A nanobody against a Lactococcus STAS-like domain

The surface our nanobody covers is a patchwork of loops and short helices, with small residues, exposed tyrosines and scattered charges. It belongs to a STAS-like domain-containing protein from Lactococcus. Nobody has measured binding here: every structure and every outcome is computed.

Here is the target: MIVELTFKKSLSALAGYSYGEDIYTQQVESKLSNMTVGDKIIIKIPGHIEYLASSFVQGFFSKLIEKIGFTGIEKYVDIESSNENITKENVISKLFEGTRN

And here is the starting nanobody: EVQLVESGGGLVQPGGSLRLSCAASGRTLSTFNVGWFRQAPGQEREFVALIEWRDGRTDYSDSAKGRFTISRDNAKNTVYLQMNSLKPEDTGVYFCAAIEDENDGEQYWGQGTQVTVSS

A model of the two together, with the target as the first chain:
């Protein structure tokens, strides 16, 4: 399954936990309602997005982690962007930054 | 609306230091996530550093880690980038960005300040 995220072209950097949650709810959640266990998800981030803050990443994935866990994210979710600085490894590492109390 | 003005750029020898300032007017930066980005001629703009307002957590690019420090002074409505051990590859225009947590991630950018690292 491919989910192509869209953002205003004026946005170059994404930050904020609540904004991350909103994007997931608005652009991803309904598309996943028909998924079965074991389906892979490719999340495409537009090339004009240059940076994702850990708050955004954590908010975006918060509900999906509740469904499939951190292991499920690593196993079933891929991140793609034409911006070479936005990679699965870079994005996934941000799930563990700053808020693991 | 917020207006951002970067300053503190200049010409410096390799191994030198500079402190960049991002001064804001119109609104306070106290509830903005603030970052530094840079762009060399003919290259894509790249992330350098960011400080988040809610918990003060910071993030740095691999090239900036250990050499650069981002900090915030809310009393002066200013964010700083302390750059140490500068290298020729750090040359470029440095932009400050202020990013809201609300309003769909609305963000504001300064005009940039030139940093040139050359012997």
């Amino acid at each position: 399954m491919i989910v192509e995220l869209t953002f205003k072209k004026s946005l170059s950097a994404l930050a904020g936990y609540s904004y991350g949650e909103d994007i997931y709810t608005q652009q991803v959640e309904s598309k996943l309602s028909n998924m079965t266990v074991g389906d892979k998800i490719i999340i495409k981030i537009p090339g004009h997005i240059e940076y994702l803050a850990s708050s955004f990443v954590q908010g975006f994935f918060s509900k999906l982690i509740e469904k499939i866990g951190f292991t499920g994210i690593e196993k079933y979710v891929d991140i793609e962007s034409s911006n070479e600085n936005i990679t699965k490894e870079n994005v996934i590492s941000k799930l563990f930054e700053g808020t693991r109390n | 609306e917020v207006q951002l003005v970067e300053s503190g750029g200049g010409l410096v020898q390799p191994g030198g230091s500079l402190r960049l300032s991002c001064a804001a007017s119109g609104r306070t930066l106290s509830t903005f996530n603030v970052g530094w980005f840079r762009q060399a001629p003919g290259q894509e703009r790249e992330f350098v550093a960011l400080i988040e307002w809610r918990d003060g957590r910071t993030d740095y690019s691999d090239s900036a880690k250990g050499r650069f420090t981002i900090s915030r002074d809310n009393a002066k409505n200013t964010v700083y980038l302390q750059m140490n051990s500068l290298k020729p590859e750090d040359t470029g225009v440095y932009f400050c960005a202020a990013i809201e947590d609300e309003n769909d991630g609305e963000q504001y950018w300064g005009q940039g300040t030139q940093v040139t690292v050359s012997s």

We number each chain sequentially, without an antibody numbering scheme. Swaps always refer to the binder. At the outset, its framework and CDR2 lie around the target's Y51, while CDR3 runs along the target loop from L11 to G16.

1. We begin in CDR3 with E102Y. The predicted binding outcome, against the starting design, is a large loss. Neither glutamate nor tyrosine finds a lasting partner on the target. Farther away, the binder's E52 and R57 each give up a hydrogen bond, but nothing at the swapped site explains the drop.

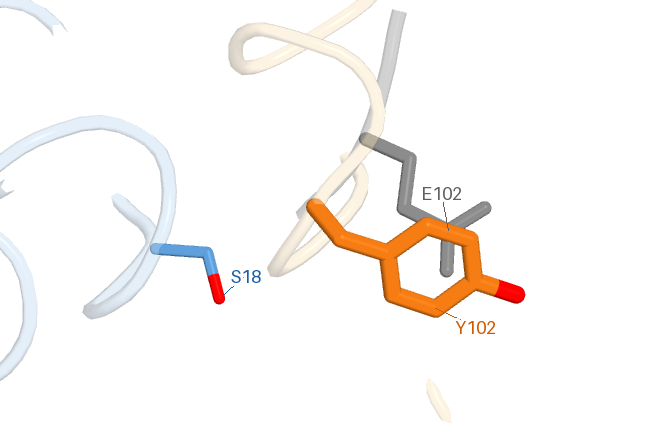
E102Y near target S18, with the old side chain gray, the new one orange and the target's residues blue. In every panel, a dashed line is a polar contact in that particular model; some don't hold up in repeat predictions, and the text doesn't count them.

2. Next comes E52T/D55T, in CDR2. What this produces is much weaker predicted binding. The binder's E52 hydrogen-bonds to target S54 and S55, and its D55 only grazes target G98 and T99; with the threonines, the nanobody cannot be placed reliably. Threonine may be too short to replace E52, though the swaps are not tested separately.

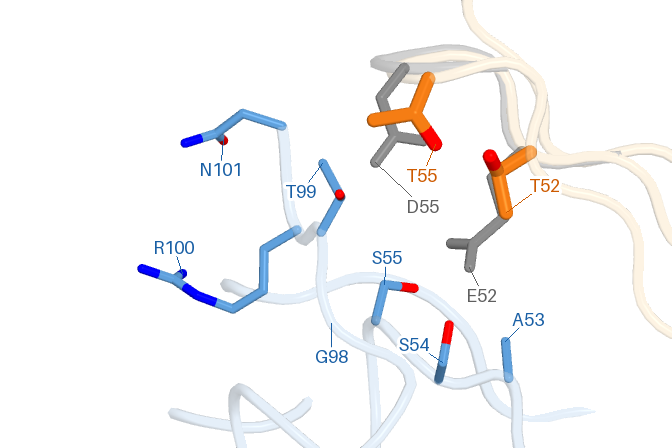
E52T/D55T with target A53 to S55 and G98 to N101.

3. It seems from the prediction that the D55W variant binds more strongly than the starting design. Where aspartate hardly reaches the target, tryptophan lies against its E97 and G98. A broad ring can cover exposed backbone, and the swap removes a negative charge near an acidic residue; either could help. The nanobody also resettles, bringing framework F47 to target E50 and N85. We carry W55 forward.

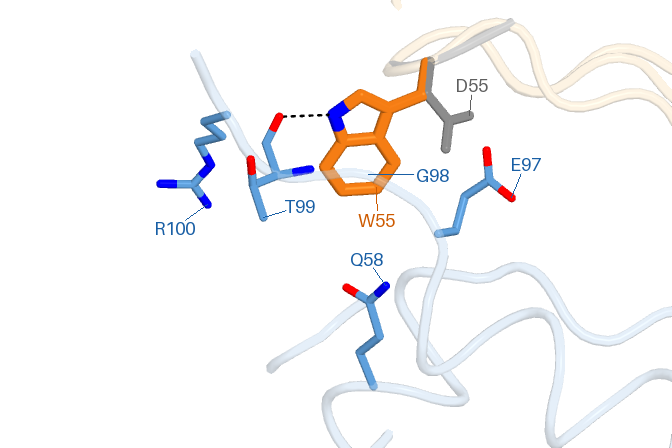
D55W with target Q58 and E97 to R100, the old binder laid onto the new pose.

4. For D59E, in CDR2, the computed outcome against the best design so far is a large loss. Aspartate hydrogen-bonds to target Y51 and N90 and forms a salt bridge with target K94. Glutamate, one carbon longer, keeps Y51 but trades the others for A53 and S54, ending up near the target's negative E97. The nanobody moves and F47's new contacts go, so the extra length may favor a different seating.

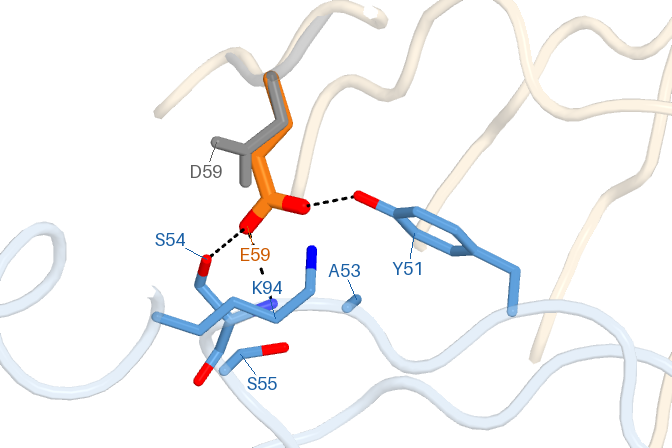
D59E with target Y51, A53 to S55 and K94, the old binder laid onto the new pose.

5. What D59E/N103L produces in the model is weaker binding. E59 again turns to target S54 as the nanobody shifts. In CDR3, asparagine has no stable partner, whereas leucine nestles against Y19, D22, I23 and Q26 on a target helix. The loss is smaller than with D59E alone, which suggests that this greasy contact repays part of the cost.

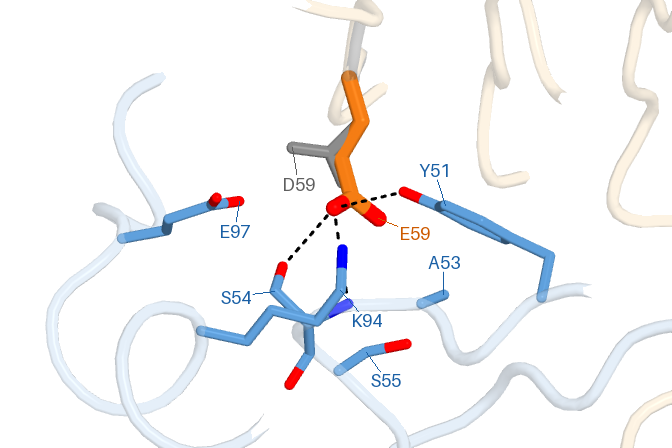
D59E with target Y51, S54, K94 and E97, the old binder laid onto the new pose.

6. The D59E/E102Y variant is predicted to bind far less strongly than the best design so far. E59 again leaves target K94 for S54, and the binder's F47 loses its hold on target E50 and N85. Y102 touches target S18, which the glutamate does not, but that apparently offers little compensation.

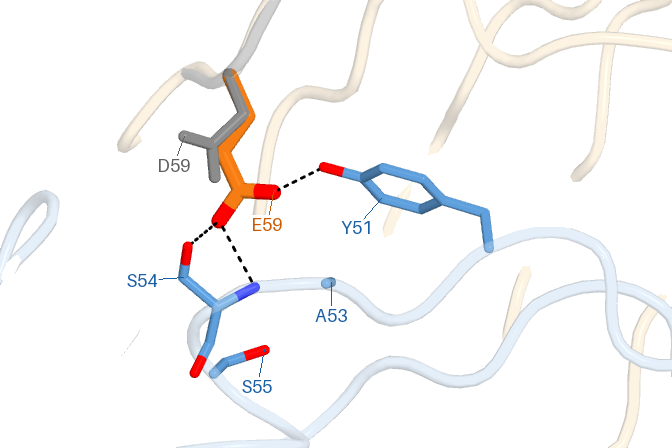
D59E with target Y51 and A53 to S55, the old binder laid onto the new pose.

7. With W55G/R57W, the predicted outcome is a loss. This moves the tryptophan along CDR2: W57 takes over target E97 and G98, while G55 makes no lasting contact. Gone are the arginine's salt bridge to target E97 and hydrogen bond to target S93, and the nanobody repositions. A ring here may not replace what ring and arginine supply together.

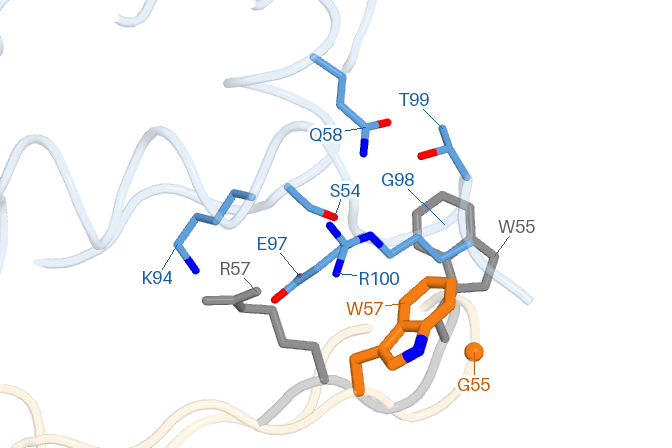
W55G/R57W with target S54, Q58, K94 and E97 to R100.

8. What R57T/D59E produces is much weaker computed binding. The short threonine loses the arginine's contacts with target S93, K94 and E97, while E59 moves toward target S54 and sits near E97's like charge. Since D59E alone already costs heavily, we cannot tell how much R57T adds.

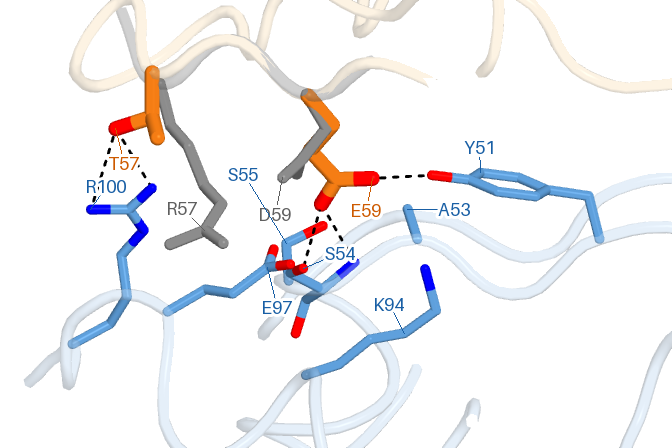
R57T/D59E with target Y51, S54, K94 and E97, the old binder laid onto the new pose.

9. Now N103L alone: the model has it binding less strongly than the best design so far. Leucine replaces an unengaged asparagine and meets target S18 and Y19, but the binder's D104 loses its own contact with Y19. Without E59, the leucine does not reach target I23 or Q26, so its value may depend on how the nanobody sits.

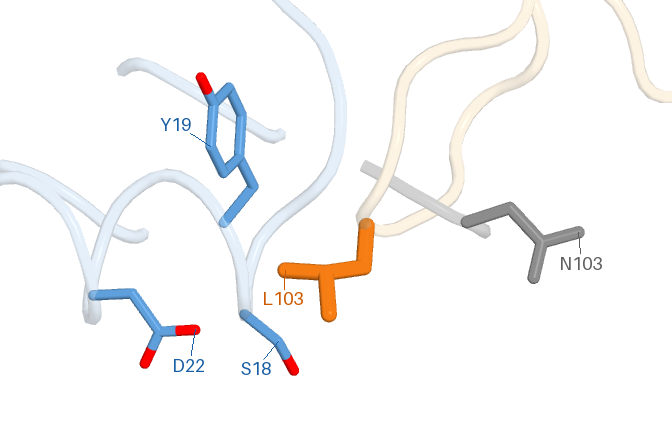
N103L with target S18, Y19 and D22.

10. For L50Y/E102Y, the predicted outcome is a gain. In CDR2, Y50 keeps leucine's contact with target Y51 and adds A53. In CDR3, where glutamate is idle, Y102 lies along target S18, Y19 and D22 and hydrogen-bonds to D22, pairing a flat surface with a polar tip. The nanobody reseats, restoring the salt bridge from its R45 to target E50. Neither swap is tested alone on this background, so the credit belongs to the pair, and both join W55.

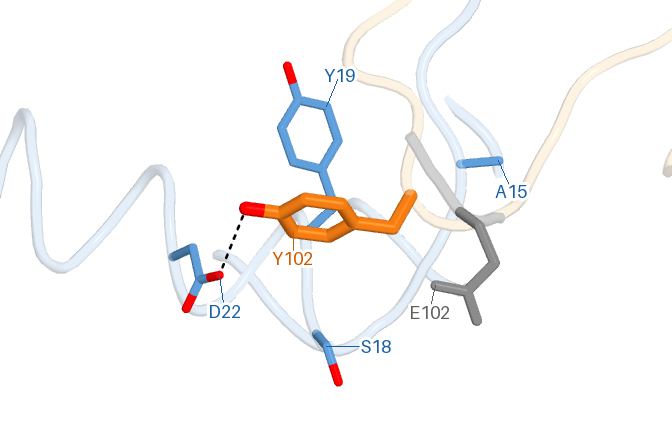
E102Y with target A15, S18, Y19 and D22, the old binder laid onto the new pose.

11. On this new background, what D59E produces is much weaker predicted binding. Like aspartate, the glutamate holds target Y51 and K94, and it adds S54 while approaching E97. Losing the K94 salt bridge therefore cannot be this swap's whole problem. The cost may lie partly in CDR3, where Y102 lets go of target Y19 and its bond to D22.

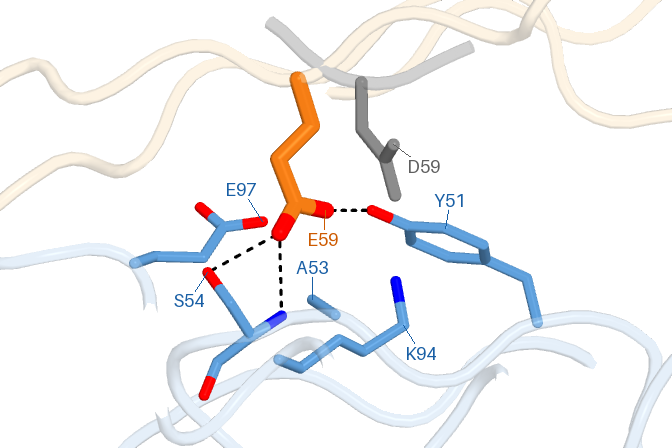
D59E with target Y51, A53, S54, K94 and E97.

12. The D59E/N103L variant is expected to bind about as strongly as the best design so far. E59 exchanges target K94 for S54. Position 103 moves from target L11, as asparagine, to Y19, D22 and Q26, as leucine, while Y102 withdraws from S18 and Y19. Leucine again seems to offset the glutamate, but a tie leaves the best design unchanged.

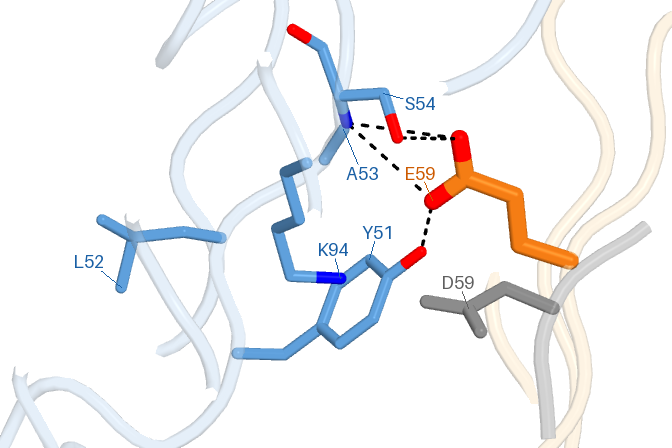
D59E with target Y51 to S54 and K94.

13. The computed outcome for Y102M is a loss. Tyrosine covers target S18, Y19 and D22, whereas methionine merely brushes A15 and Y19 and has no hydroxyl to offer D22. The binder's D101 and G105 also lose backbone hydrogen bonds. In this seating, tyrosine probably helps steady the loop.

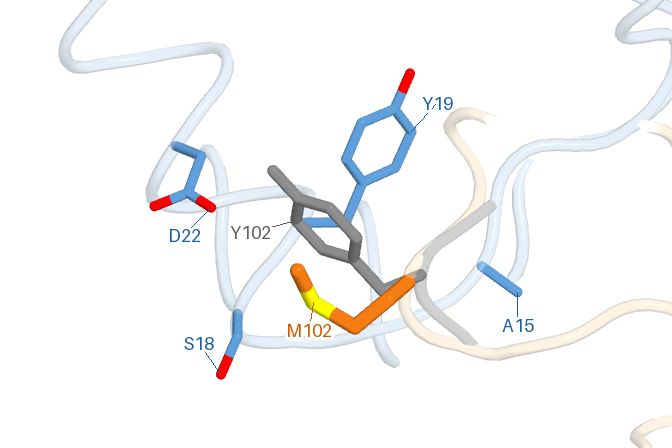
Y102M with target A15, S18, Y19 and D22.

14. What D59E/Y102F produces is much weaker modelled binding. E59 adds target S54 and keeps K94, as in candidate 11. Phenylalanine, lacking tyrosine's hydroxyl, retains only target S18, and CDR3 loses backbone bonds to target K8, S10 and G16. D59E is costly by itself, so this says little about the hydroxyl.

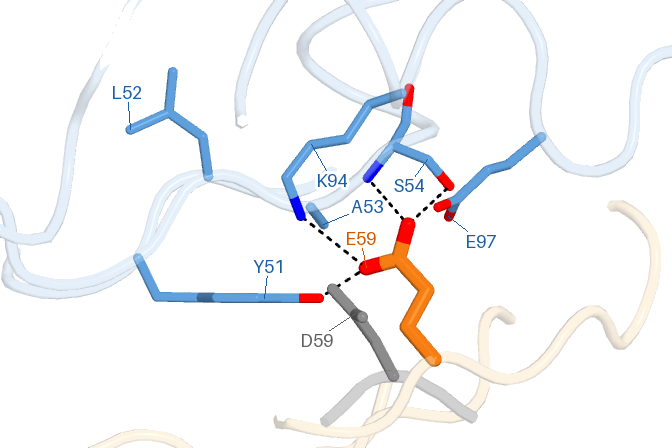
D59E with target Y51 to S54, K94 and E97.

15. It seems that D104E, in CDR3, leaves predicted binding far below that of the best design so far. With aspartate, the backbone here hydrogen-bonds to target K8. Glutamate instead leans on target Y19, and the binder's Y102 loses both Y19 and D22. The charge is unchanged, so the longer side chain plausibly rearranges the loop.

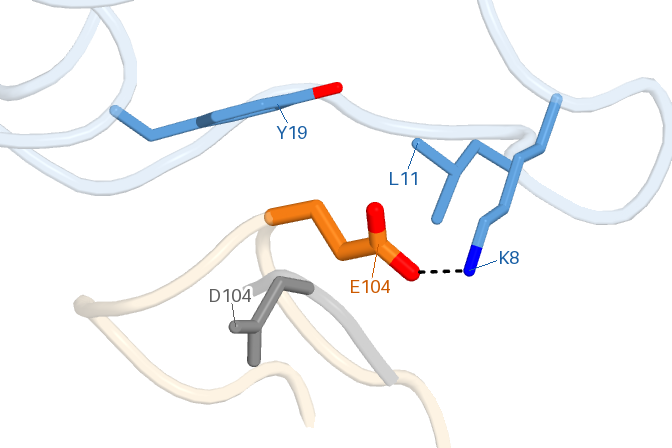
D104E with target K8, L11 and Y19, the old binder laid onto the new pose.

16. For Y50L/R54S/R57S/Q107M, the predicted outcome is a large loss. In CDR2, L50 only skims the target, position 54 stays out of contact, and S57 loses arginine's faint touch on target E97. In CDR3, methionine rests against target L11 and S12 but cannot repeat glutamine's hydrogen bonds to the backbone of S12 and A13. The nanobody shifts, and we cannot assign the loss to any one swap.

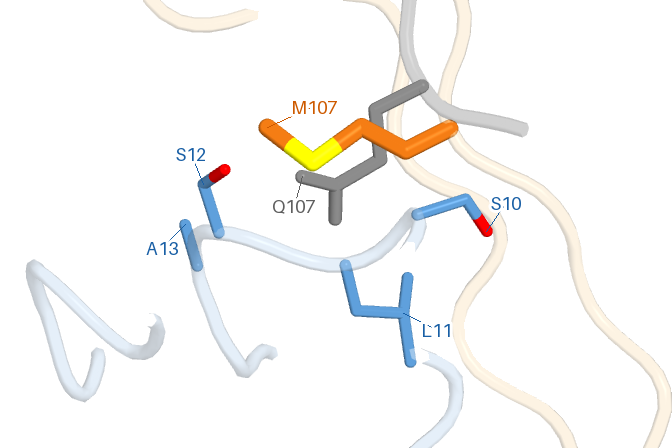
Q107M with target S10 to A13.

17. What Y50F/I99D/D101R/Y102F produces is much weaker predicted binding. No dependable arrangement emerges, so we can only read the old contacts. The swaps strip hydroxyls from both tyrosines, put a charge where isoleucine meets target A13, and place a bulky arginine where aspartate hugs target G16. Charge against a small nonpolar residue is a plausible culprit, but an unproven one.

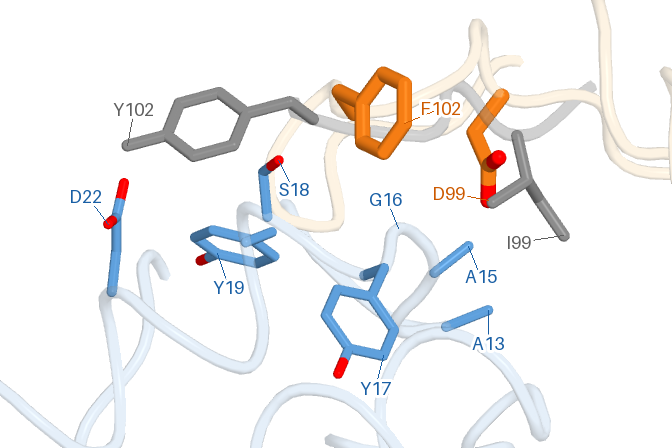
I99D and Y102F with target A13, G16, Y19 and D22, the variant laid onto the earlier design's pose.

18. The D59L/N103Y variant is computed to bind far less strongly than the best design so far. Again the model finds no trustworthy placement. Leucine cannot supply aspartate's hydrogen bond to target Y51 or salt bridge to K94, and tyrosine is much bulkier than the asparagine beside target L11. Either change could be responsible.

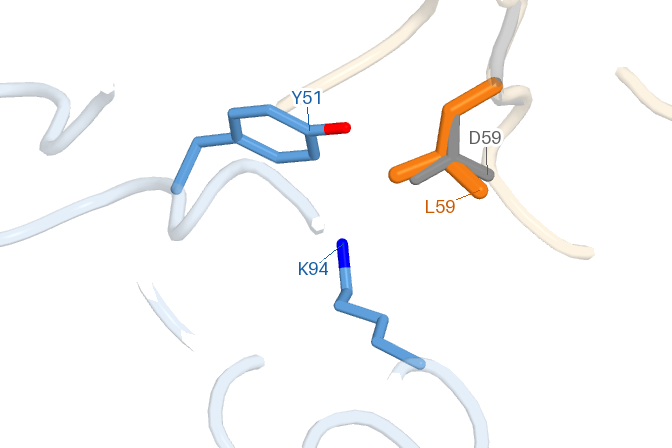
D59L with target Y51 and K94, the variant laid onto the earlier design's pose.

19. For Y50L/D59E/N103L/Q107T, the predicted outcome is a gain. L50 has only a light touch where tyrosine pressed on target Y51 and A53. E59 leaves target K94 and bonds to Y51 and S54, while L103 meets target Y19 and Q26 in place of L11. T107 keeps glutamine's contacts with target L11 and S12, gives up A13, and pairs backbone to backbone with S10, as suits a strand-favoring residue. Candidate 12 only ties with E59 and L103, so Y50L and Q107T together appear to tip the balance, perhaps by allowing the altered seating we see. We keep all four swaps.

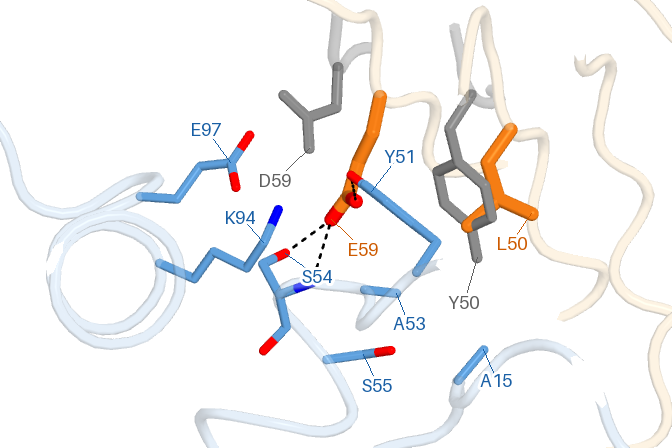
Y50L and D59E with target A15, Y51, A53 to S55, K94 and E97.

Candidate 19 is the overall best, with a confidently modelled interface and far stronger predicted binding than the start. It carries D55W/D59E/E102Y/N103L/Q107T, with position 50 back at leucine.

Its sequence is: EVQLVESGGGLVQPGGSLRLSCAASGRTLSTFNVGWFRQAPGQEREFVALIEWRWGRTEYSDSAKGRFTISRDNAKNTVYLQMNSLKPEDTGVYFCAAIEDYLDGETYWGQGTQVTVSS

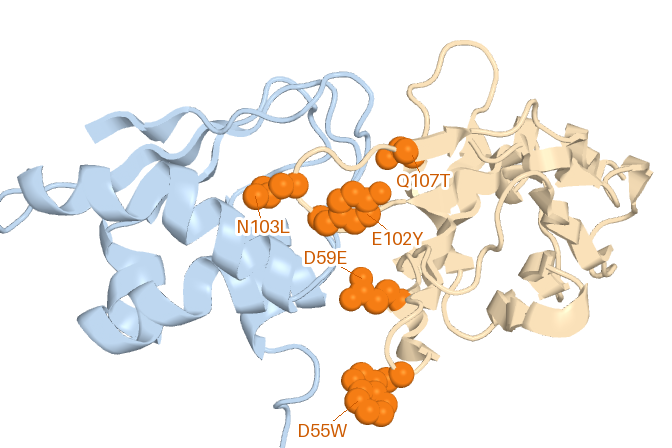
The whole final complex, with the target pale blue, the binder pale orange and the side chains that differ from the start as orange spheres.

So what does this target want? Around its Y51, the predictions favor the binder's aromatic F37 and F47, with positive R45 facing target E50. Target S54 and S55 take hydrogen bonds from the binder's E52, R57 and E59. Along the target's K8 to A13 loop, the favored design offers backbone bonds from D104 and T107, a salt bridge from E106, a hydrogen bond from framework W109 and nonpolar contact from I99. Its L103 covers target Y19 and Q26.

Context matters throughout. E59 and L103 each lower predicted binding alone, and give a gain only together and alongside L50 and T107. Without that company, aspartate is favored at 59. W55 and Y102 enter with gains and remain, although neither holds a steady contact in the final model.

The predictions argue against lengthening D104 and against replacing Y102 with methionine. More tentatively, since these come in combinations, they discourage shortening E52 or R57, putting a charge at 99, or making 59 nonpolar. Above all, they favor swaps that suit the seating of the whole nanobody, since a new contact in one loop often comes with lost contacts elsewhere.